# A helical minibinder for profilin

Target, profilin from rosids: MSWQTYVDDHLMCDIDGHHLTSAAIVGHDGSVWAQSSNFPQFKPEEIAAIMKDFEEPGSLAPTGLHLGGTKYMVIQGEPGAVIRGKKGSGGVTVKKTGQALIFGIYDEPLTPGQCNMIVERLGDYLIDQGL

Starting binder, 76 residues: SRYERLERELEADLRFQQHILAAAEAFLRRQARSGDPDPREIRFARYNKRMSKREIRQLRVQLRVISRLVRRNRSQ

This is the structural model for those sequences.
Amino acid sequence: MSWQTYVDDHLMCDIDGHHLTSAAIVGHDGSVWAQSSNFPQFKPEEIAAIMKDFEEPGSLAPTGLHLGGTKYMVIQGEPGAVIRGKKGSGGVTVKKTGQALIFGIYDEPLTPGQCNMIVERLGDYLIDQGL
Amino acid sequence: SRYERLERELEADLRFQQHILAAAEAFLRRQARSGDPDPREIRFARYNKRMSKREIRQLRVQLRVISRLVRRNRSQ
């Protein structure tokens, strides 16, 4: 199973005729392993800031989570494991594995819980596989 | 109301988990009949089945509580 298959089939899966807005799997260094065609173009500095929060939980809260120039208000996550951001009716979930970051961006009609489940379940599975 | 909004969100989450479970079960039935099963796809489908069953159970508990609150609120 390829990295692009994880994005296309499992992150961008159908949910009652809907799906995440976009999704990606990105190395800790910011290298793109796979992404949906409409995933925002992000900067290396944005990935570095996310990684810093995973290493030092809470560092993003004062300034927000920036991805592709979009700012998300950081909400309750799981320190060292999950960062969750909110913007309007949508948001982002970032799950850290041993080798990668899994991103899911959602908007209505998807719920924050659906996005969290899709992203975090894949992340937990990959961790179980040693990734 | 806030309770009605939460009820709708939980119902959507429940439908989502039921969809994932049904898809995983259907896939596993096809793999059991296949002459060329894929062990990595089977492992992921079994993981999805297990996790969705757990979530459905939790969501059903939460929905029973919220649905009672919605009904009580409407009867006032």
């Amino acid at each position: 199973m390829s990295w692009q298959t994880y994005v296309d089939d499992h992150l961008m899966c159908d949910i009652d005729g809907h799906h995440l807005t976009s999704a990606a799997i990105v190395g800790h260094d910011g290298s793109v392993w796979a992404q949906s065609s409409n995933f925002p173009q992000f900067k290396p500095e944005e990935i570095a800031a996310i990684m810093k929060d995973f290493e030092e939980p809470g560092s993003l809260a004062p300034t927000g989570l920036h991805l592709g120039g979009t700012k998300y208000m950081v909400i309750q996550g799981e320190p060292g494991a999950v960062i969750r951001g909110k913007k309007g009716s949508g948001g982002v979930t970032v799950k850290k594995t041993g080798q990668a970051l899994i991103f899911g961006i959602y908007d209505e009609p998807l719920t924050p819980g659906q996005c969290n489940m899709i992203v975090e379940r894949l992340g937990d599975y990959l961790i179980d596989q040693g990734l | 109301s806030r309770y009605e909004r939460l009820e709708r969100e939980l119902e959507a989450d429940l439908r989502f988990q039921q969809h994932i479970l049904a898809a995983a079960e259907a896939f596993l039935r096809r793999q059991a009949r296949s002459g060329d099963p894929d062990p990595r796809e089977i492992r992921f489908a079994r993981y999805n089945k297990r996790m969705s069953k757990r979530e459905i159970r939790q969501l059903r508990v939460q929905l029973r509580v919220i649905s009672r609150l919605v009904r009580r609120n409407r009867s006032q």

Profilin is a small actin-binding protein. The site considered here brings the two ends of its chain together. The N-terminal helix supplies Tyr6 and His10, with Met1 and Ile15 in the flanking loops. The C-terminal helix supplies the hydrophobic Met117, Ile118 and Leu122, the aromatic Tyr125 and the positively charged Arg121.

The binder meets this surface with two helices. Each step below makes one or more replacements in the template, the best design so far, and is judged against it. All effects on binding are estimated from computed structures, and none has been tested by experiment.

## Step 1: p.Gln17Gly + p.His19Tyr

This pair of replacements in helix 1 ranks far worse than the starting design. In the template, binder Gln17 hydrogen-bonds to target Arg121, while binder His19 only grazes target Asp14. The variant cannot be placed reliably on profilin. Glycine removes the bonding amide and tends to destabilize helices, which makes it a plausible cause, but its effect cannot be separated from that of the tyrosine. Neither replacement is kept.

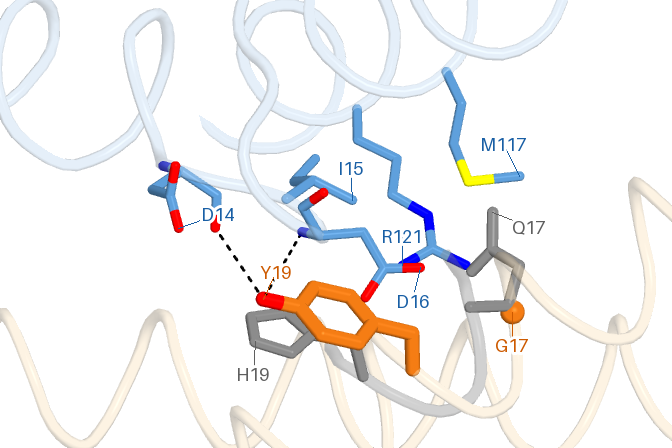
Close-up of p.Gln17Gly + p.His19Tyr, with old side chains in gray, new ones in orange and target Asp14, Ile15, Asp16, Met117 and Arg121 in blue. Throughout, dashed lines are the polar contacts of just the one model drawn; only those that persist from model to model count as bonds in the text.

## Step 2: p.Arg40Phe + p.Phe44Tyr

Together, these helix 2 replacements leave predicted binding about the same. Binder Arg40 makes only glancing contact with target Met1 and Tyr125, whereas Phe40 rests against both and against Tyr6. Binder Tyr44 keeps the target partners of Phe44: His10, Leu122 and Tyr125. Meanwhile, the backbone of binder Asn48 loses its hydrogen bond to target Arg121, which may offset the added packing. The template is unchanged.

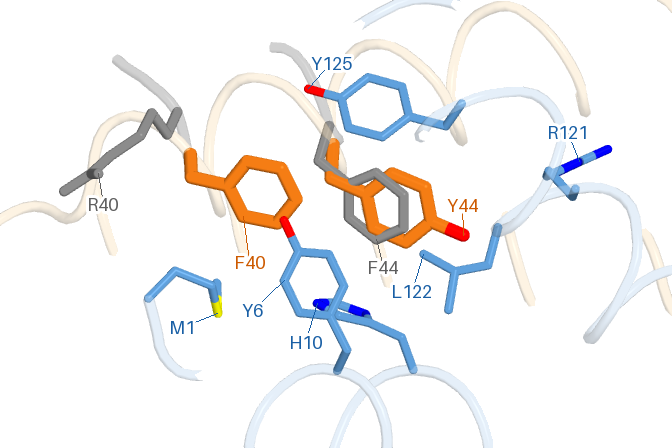
The pair p.Arg40Phe + p.Phe44Tyr with target Met1, Tyr6, His10, Arg121, Leu122 and Tyr125.

## Step 3: p.Glu9Tyr

Tyrosine at binder position 9 is predicted to impair binding severely and is discarded. The original glutamate, in helix 1, has no persistent contact with profilin, yet the variant has no dependable bound arrangement. The contacts do not explain this result.

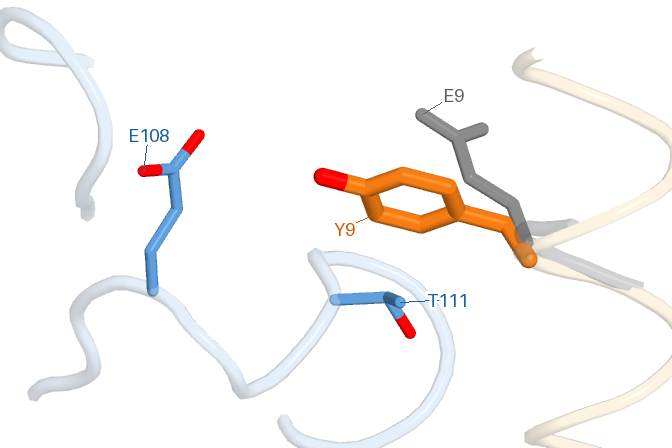
The p.Glu9Tyr variant laid onto the template's pose, with target Glu108 and Thr111.

## Step 4: p.Tyr47Gln

With glutamine at position 47, the design ranks far worse. Binder Tyr47, in helix 2, lies against target Arg121 and Tyr125, and without it the binder's placement becomes uncertain. An aromatic ring offers a broad face to both an arginine and another ring, and a flexible amide is probably a poor substitute. Tyr47 stays.

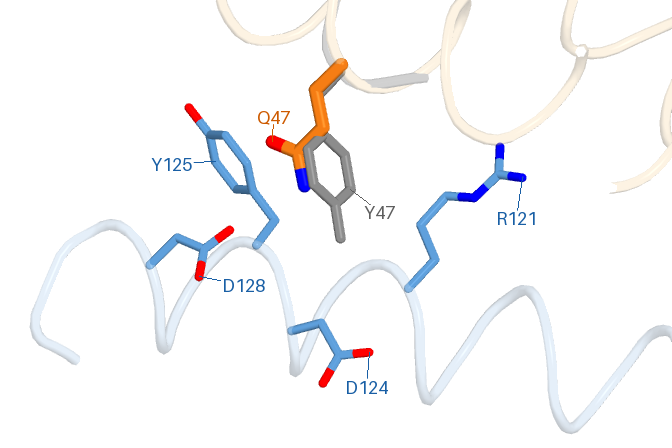
The p.Tyr47Gln variant laid onto the template's pose, beside target Arg121, Asp124, Tyr125 and Asp128.

## Step 5: p.Phe44Val

This replacement is predicted to impair binding greatly. Binder Phe44 touches target His10 on one terminal helix and Leu122 and Tyr125 on the other, while the valine variant yields no trustworthy complex. Valine is hydrophobic but probably too short to span these partners, and its branched β-carbon is less suited to a helix. The template keeps its ring.

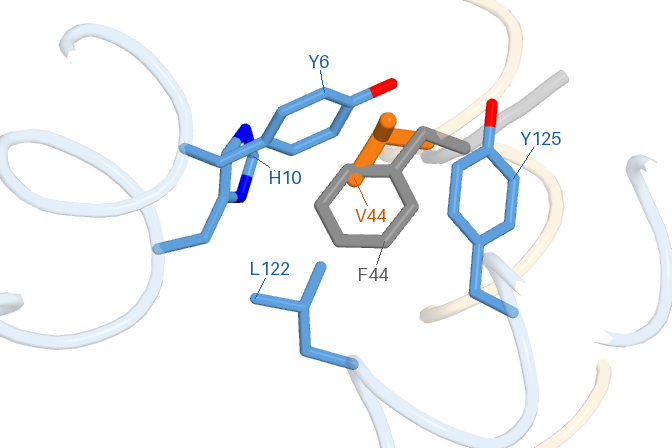
The p.Phe44Val replacement among target Tyr6, His10, Leu122 and Tyr125.

## Step 6: p.Phe16Asn

The Asn16 variant ranks far worse and is set aside. From helix 1, binder Phe16 covers a largely nonpolar patch formed by target Ile15, Gln114, Met117 and Ile118. With asparagine, no well-defined binding mode emerges. A small polar amide presumably covers little of this patch and gives up favorable contacts with water if buried there.

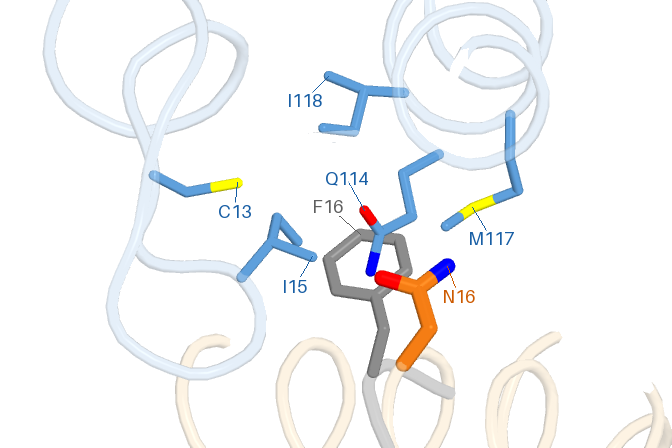
The p.Phe16Asn replacement with target Cys13, Ile15, Gln114, Met117 and Ile118.

## Step 7: p.Asn48Leu

Leucine at position 48 is predicted to impair binding. Binder Asn48, in helix 2, hydrogen-bonds to target Arg121 through both backbone and side chain. The variant's position on the target is too uncertain for contacts to be assigned. Leucine is similar in size but has no side-chain acceptor, which suggests that polarity is what matters here. Asn48 is retained.

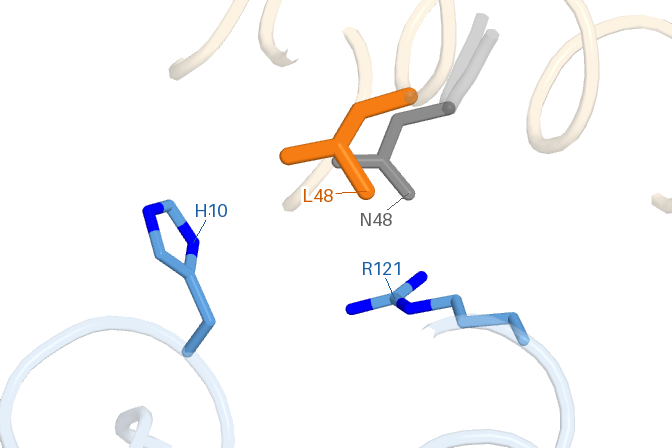
The p.Asn48Leu replacement beside target His10 and Arg121.

## Step 8: p.Arg43Phe

The design ranks worse with phenylalanine at position 43. Binder Arg43, in helix 2, only brushes target Tyr125 and Gln129, while the new ring sits against Tyr125. That apparent gain does not account for the result, and it shows that closer contact need not mean a better design. The arginine remains.

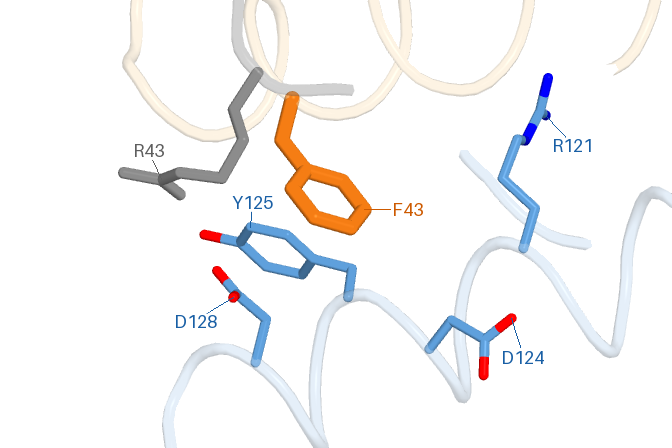
The p.Arg43Phe replacement, with the old binder laid onto the new pose, near target Arg121, Asp124, Tyr125 and Asp128.

## Step 9: p.Ser52Tyr

A large impairment of binding is predicted for this replacement, and it is not kept. Binder Ser52, in helix 2, is another hydrogen-bond partner of target Arg121. Tyrosine also has a hydroxyl, but carries it at the far end of a bulky ring, and the variant cannot be positioned with confidence. The ring probably displaces the bonding group and crowds the space around the arginine.

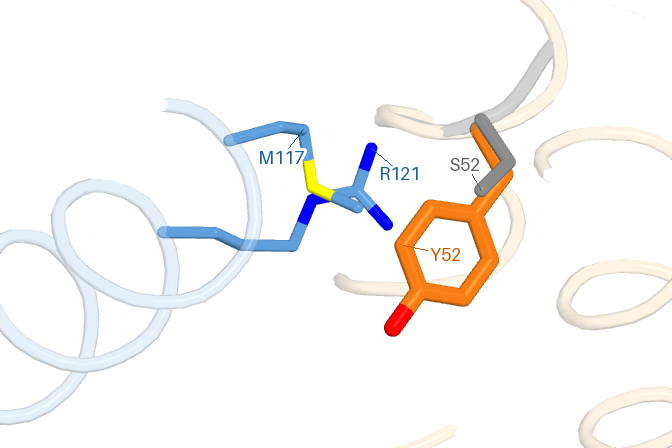
The p.Ser52Tyr variant laid onto the template's pose, with target Met117 and Arg121.

## Step 10: p.Ala23Asn + p.Phe44Tyr

This combination ranks far better and becomes the template. Binder Ala23, in helix 1, has no lasting target contact, whereas Asn23 touches target Cys13 and hydrogen-bonds to the backbone of Asp14. Binder Tyr44 keeps its predecessor's contacts with target His10, Leu122 and Tyr125, adds Tyr6, and hydrogen-bonds to the backbone of Leu122. Binder Glu41 loses contact with target Met1.

Both new side chains thus find polar partners in the target's main chain, which may help fix each binder helix in place. This step alone cannot divide the credit between them.

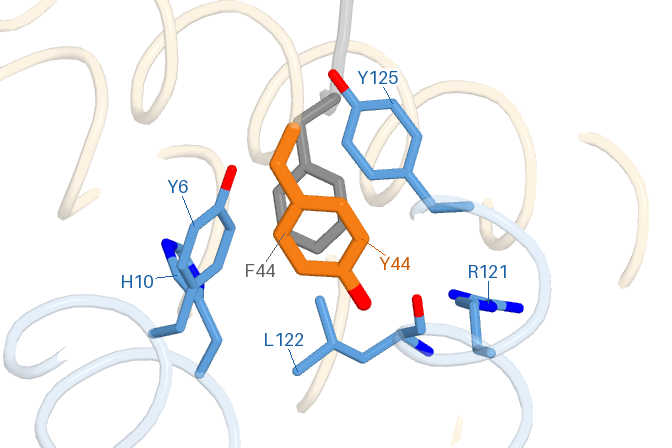
The p.Phe44Tyr replacement with target Tyr6, His10, Arg121, Leu122 and Tyr125.

## Step 11: p.Tyr44Phe

Restoring phenylalanine while keeping Asn23 is predicted to impair binding. The ring has the same neighbors, but the hydrogen bond to the backbone of target Leu122 disappears with the hydroxyl.

Other contacts shift too. Binder Asn23 parts from target Cys13, and binder Phe27 from target Thr5 and Asp9. Binder His19 gains a hydrogen bond to the backbone of target Asp14, while binder Glu41 regains target Met1 but approaches the like charge of Asp9. In this template the hydroxyl appears to help, perhaps by settling the whole interface, and Tyr44 is kept.

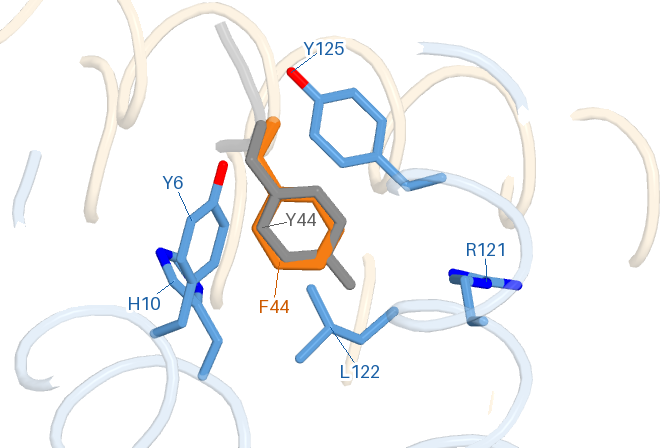
The p.Tyr44Phe replacement with target Tyr6, His10, Arg121, Leu122 and Tyr125.

## Step 12: p.Arg40Phe

Made alone, this replacement ranks better and is carried forward. Binder Arg40 lies against target Met1. Phe40 keeps that contact, adds target Tyr6, and hydrogen-bonds to Tyr6 through its own backbone. Binder Glu41 also gains a hydrogen bond to target Thr5. A nonpolar ring probably suits a methionine and a tyrosine better than a charged side chain does. The same replacement brings no net gain as part of step 2, so its benefit may depend on the rest of the interface.

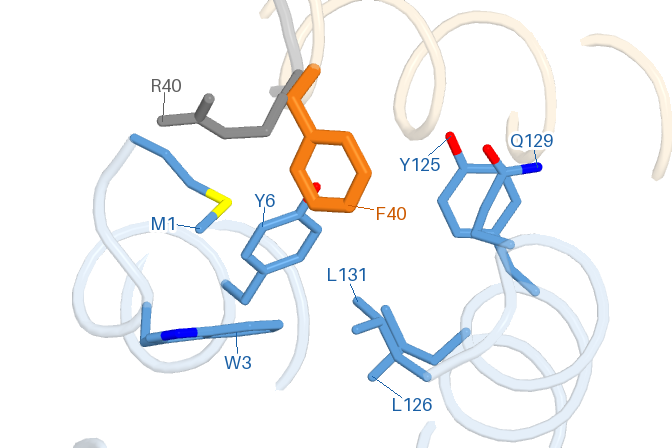
The p.Arg40Phe replacement with target Met1, Trp3, Tyr6, Tyr125, Leu126, Gln129 and Leu131.

## Step 13: p.Glu41Asn

Asparagine at position 41 is predicted to improve binding and enters the template. Binder Glu41, early in helix 2, touches and hydrogen-bonds to target Thr5. Asn41 instead fits against both Thr5 and Tyr6, and hydrogen-bonds to target His10 and the backbone of Ser2. In the binder's loop, Asp38 gains contact with target Met1 and its own bond to the Ser2 backbone. A neutral amide can both donate and accept hydrogen bonds, and it may also avoid repulsion from target Asp9.

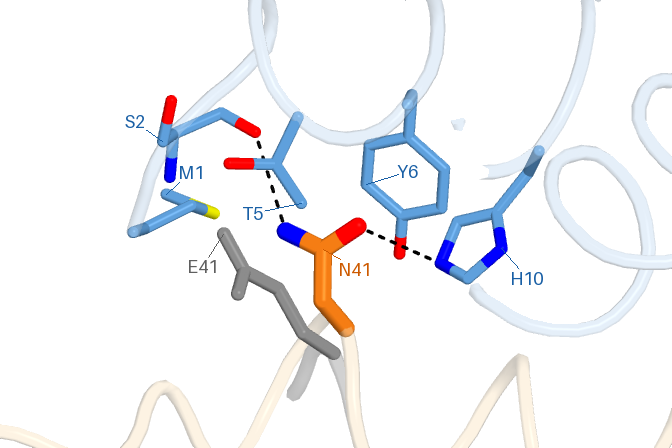
The p.Glu41Asn replacement with target Met1, Ser2, Thr5, Tyr6 and His10.

## Step 14: p.Asn41Gln

Lengthening the side chain by one methylene leaves the ranking about the same. Binder Gln41 reproduces the contacts of Asn41, although binder Asp38 loses target Met1 and the backbone of binder Phe40 loses its bond to target Tyr6. Glutamine is as long as glutamate, so the gain in step 13 probably reflects the neutral amide more than the shorter reach. The template retains Asn41.

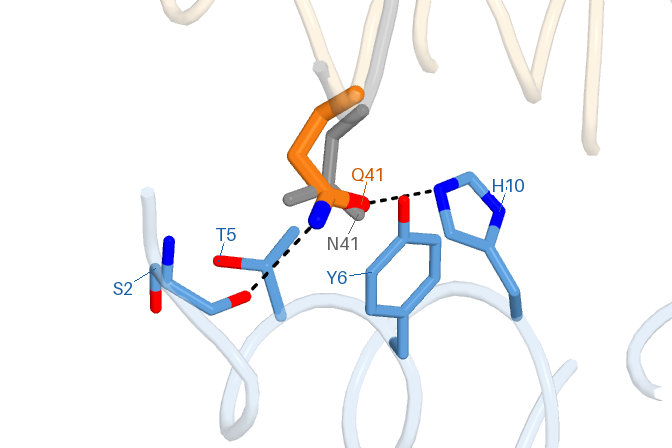
The p.Asn41Gln replacement with target Ser2, Thr5, Tyr6 and His10.

## Step 15: p.Asn73Ser

Predicted binding is essentially unaffected. Binder position 73 lies near the end of helix 2, where neither side chain has sustained contact with profilin. The contact between binder Asp38 and target Met1 again lapses without evident cost. Serine is not adopted.

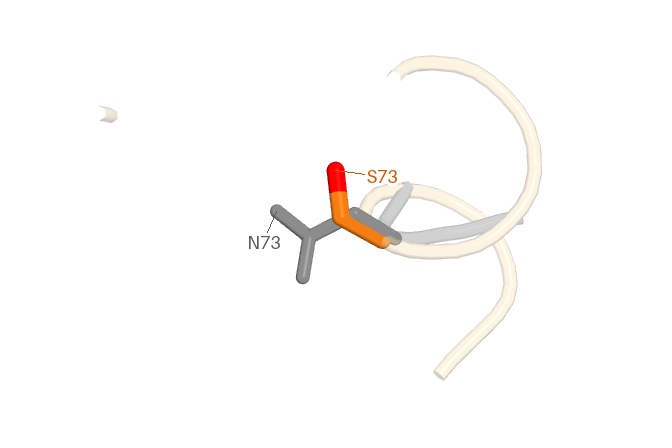
The p.Asn73Ser replacement, with no target residue close enough to be drawn.

## Step 16: p.Ile66Val

The Val66 variant ranks about level with the template, which keeps isoleucine. Neither residue engages the target from this part of helix 2, and the loss of one carbon appears to be tolerated.

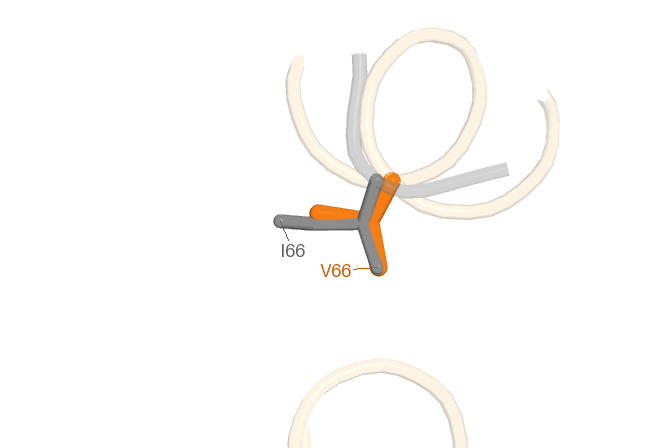
The p.Ile66Val replacement, with no target residue near enough to appear.

## Step 17: p.Tyr44Phe

With Phe40 and Asn41 now present, removing the hydroxyl makes little difference to predicted binding. As in step 11, the binder's ring keeps target Tyr6, His10, Leu122 and Tyr125 as neighbors and loses the bond to the Leu122 backbone. The added contacts with profilin's N-terminus may now hold the binder well enough to make that bond dispensable. Tyr44 stays in the template.

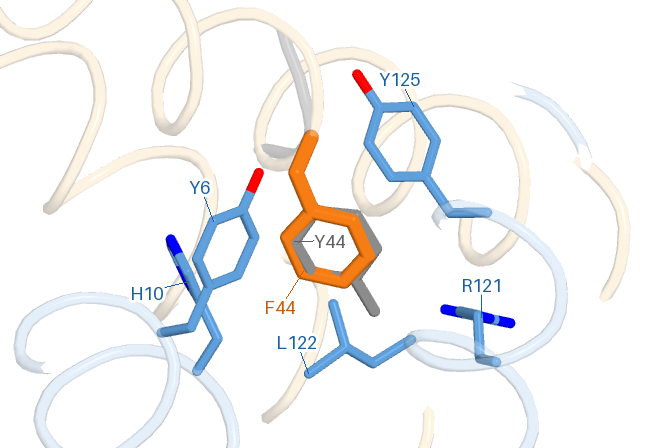
The p.Tyr44Phe replacement among target Tyr6, His10, Arg121, Leu122 and Tyr125.

## Step 18: p.Tyr44Trp

Tryptophan at position 44 ranks worse and is rejected. It keeps the tyrosine's packing partners, reaches target Arg121, and hydrogen-bonds to target His10 in place of the Leu122 backbone. Losing the old bond is an unlikely explanation, since phenylalanine does without it in the same template. The larger indole may fit less comfortably, although the contacts alone do not establish this.

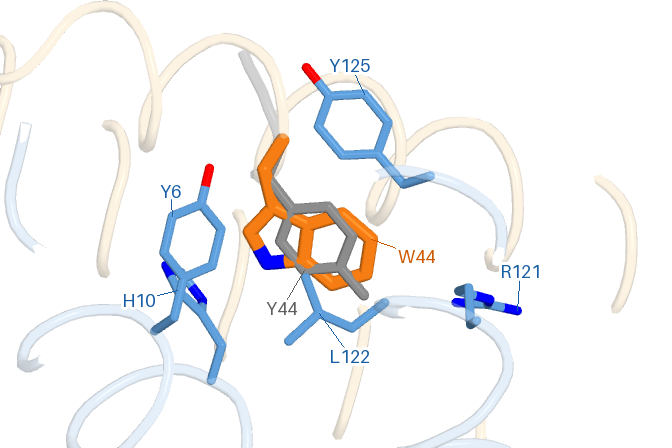
The p.Tyr44Trp replacement with target Tyr6, His10, Arg121, Leu122 and Tyr125.

## The resulting design: p.Ala23Asn + p.Arg40Phe + p.Glu41Asn + p.Phe44Tyr

The best design of the series is the template established in step 13. It ranks far better than the starting binder, and its interface is predicted with confidence.

Final binder: SRYERLERELEADLRFQQHILANAEAFLRRQARSGDPDPFNIRYARYNKRMSKREIRQLRVQLRVISRLVRRNRSQ

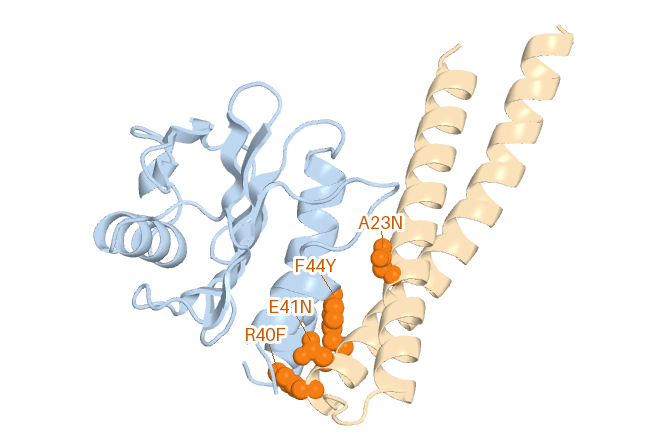
The whole final complex, with profilin in pale blue, the binder in pale orange and the side chains that differ from the start as orange spheres.

## What this profilin site favors

The predictions favor aromatic side chains at binder positions 16, 40, 44 and 47. Phe16 covers the target patch around Ile15, Met117 and Ile118, and Tyr47 lies against target Arg121 and Tyr125. In the final complex, Phe40 meets target Met1, Trp3, Tyr6 and Leu131. Position 44 bridges profilin's terminal helices, and tyrosine there matches or outranks phenylalanine, depending on the template.

Around these rings, the predictions favor neutral hydrogen-bonding groups. Binder Gln17, Asn48 and Ser52 converge on target Arg121, while asparagine or glutamine at binder position 41 engages target Ser2 and His10. Binder Asn23 reaches the backbone of target Asp14, although its contribution, like that of Gln17, is never isolated. Binder His19, Ile20 and Phe27 add packing, and binder Arg30 forms a salt bridge with target Asp9, but none of these is varied alone.

The replacements to avoid, on these predictions, are small or polar substitutes for the rings at binder positions 16, 44 and 47, tryptophan at 44, a return to glutamate at 41, leucine at 48 and a bulky ring at 52. Conservative changes at the remote positions 66 and 73 are tolerated, but new aromatic residues at 9 and 43 are disfavored, even though the original side chains have little or no contact with profilin.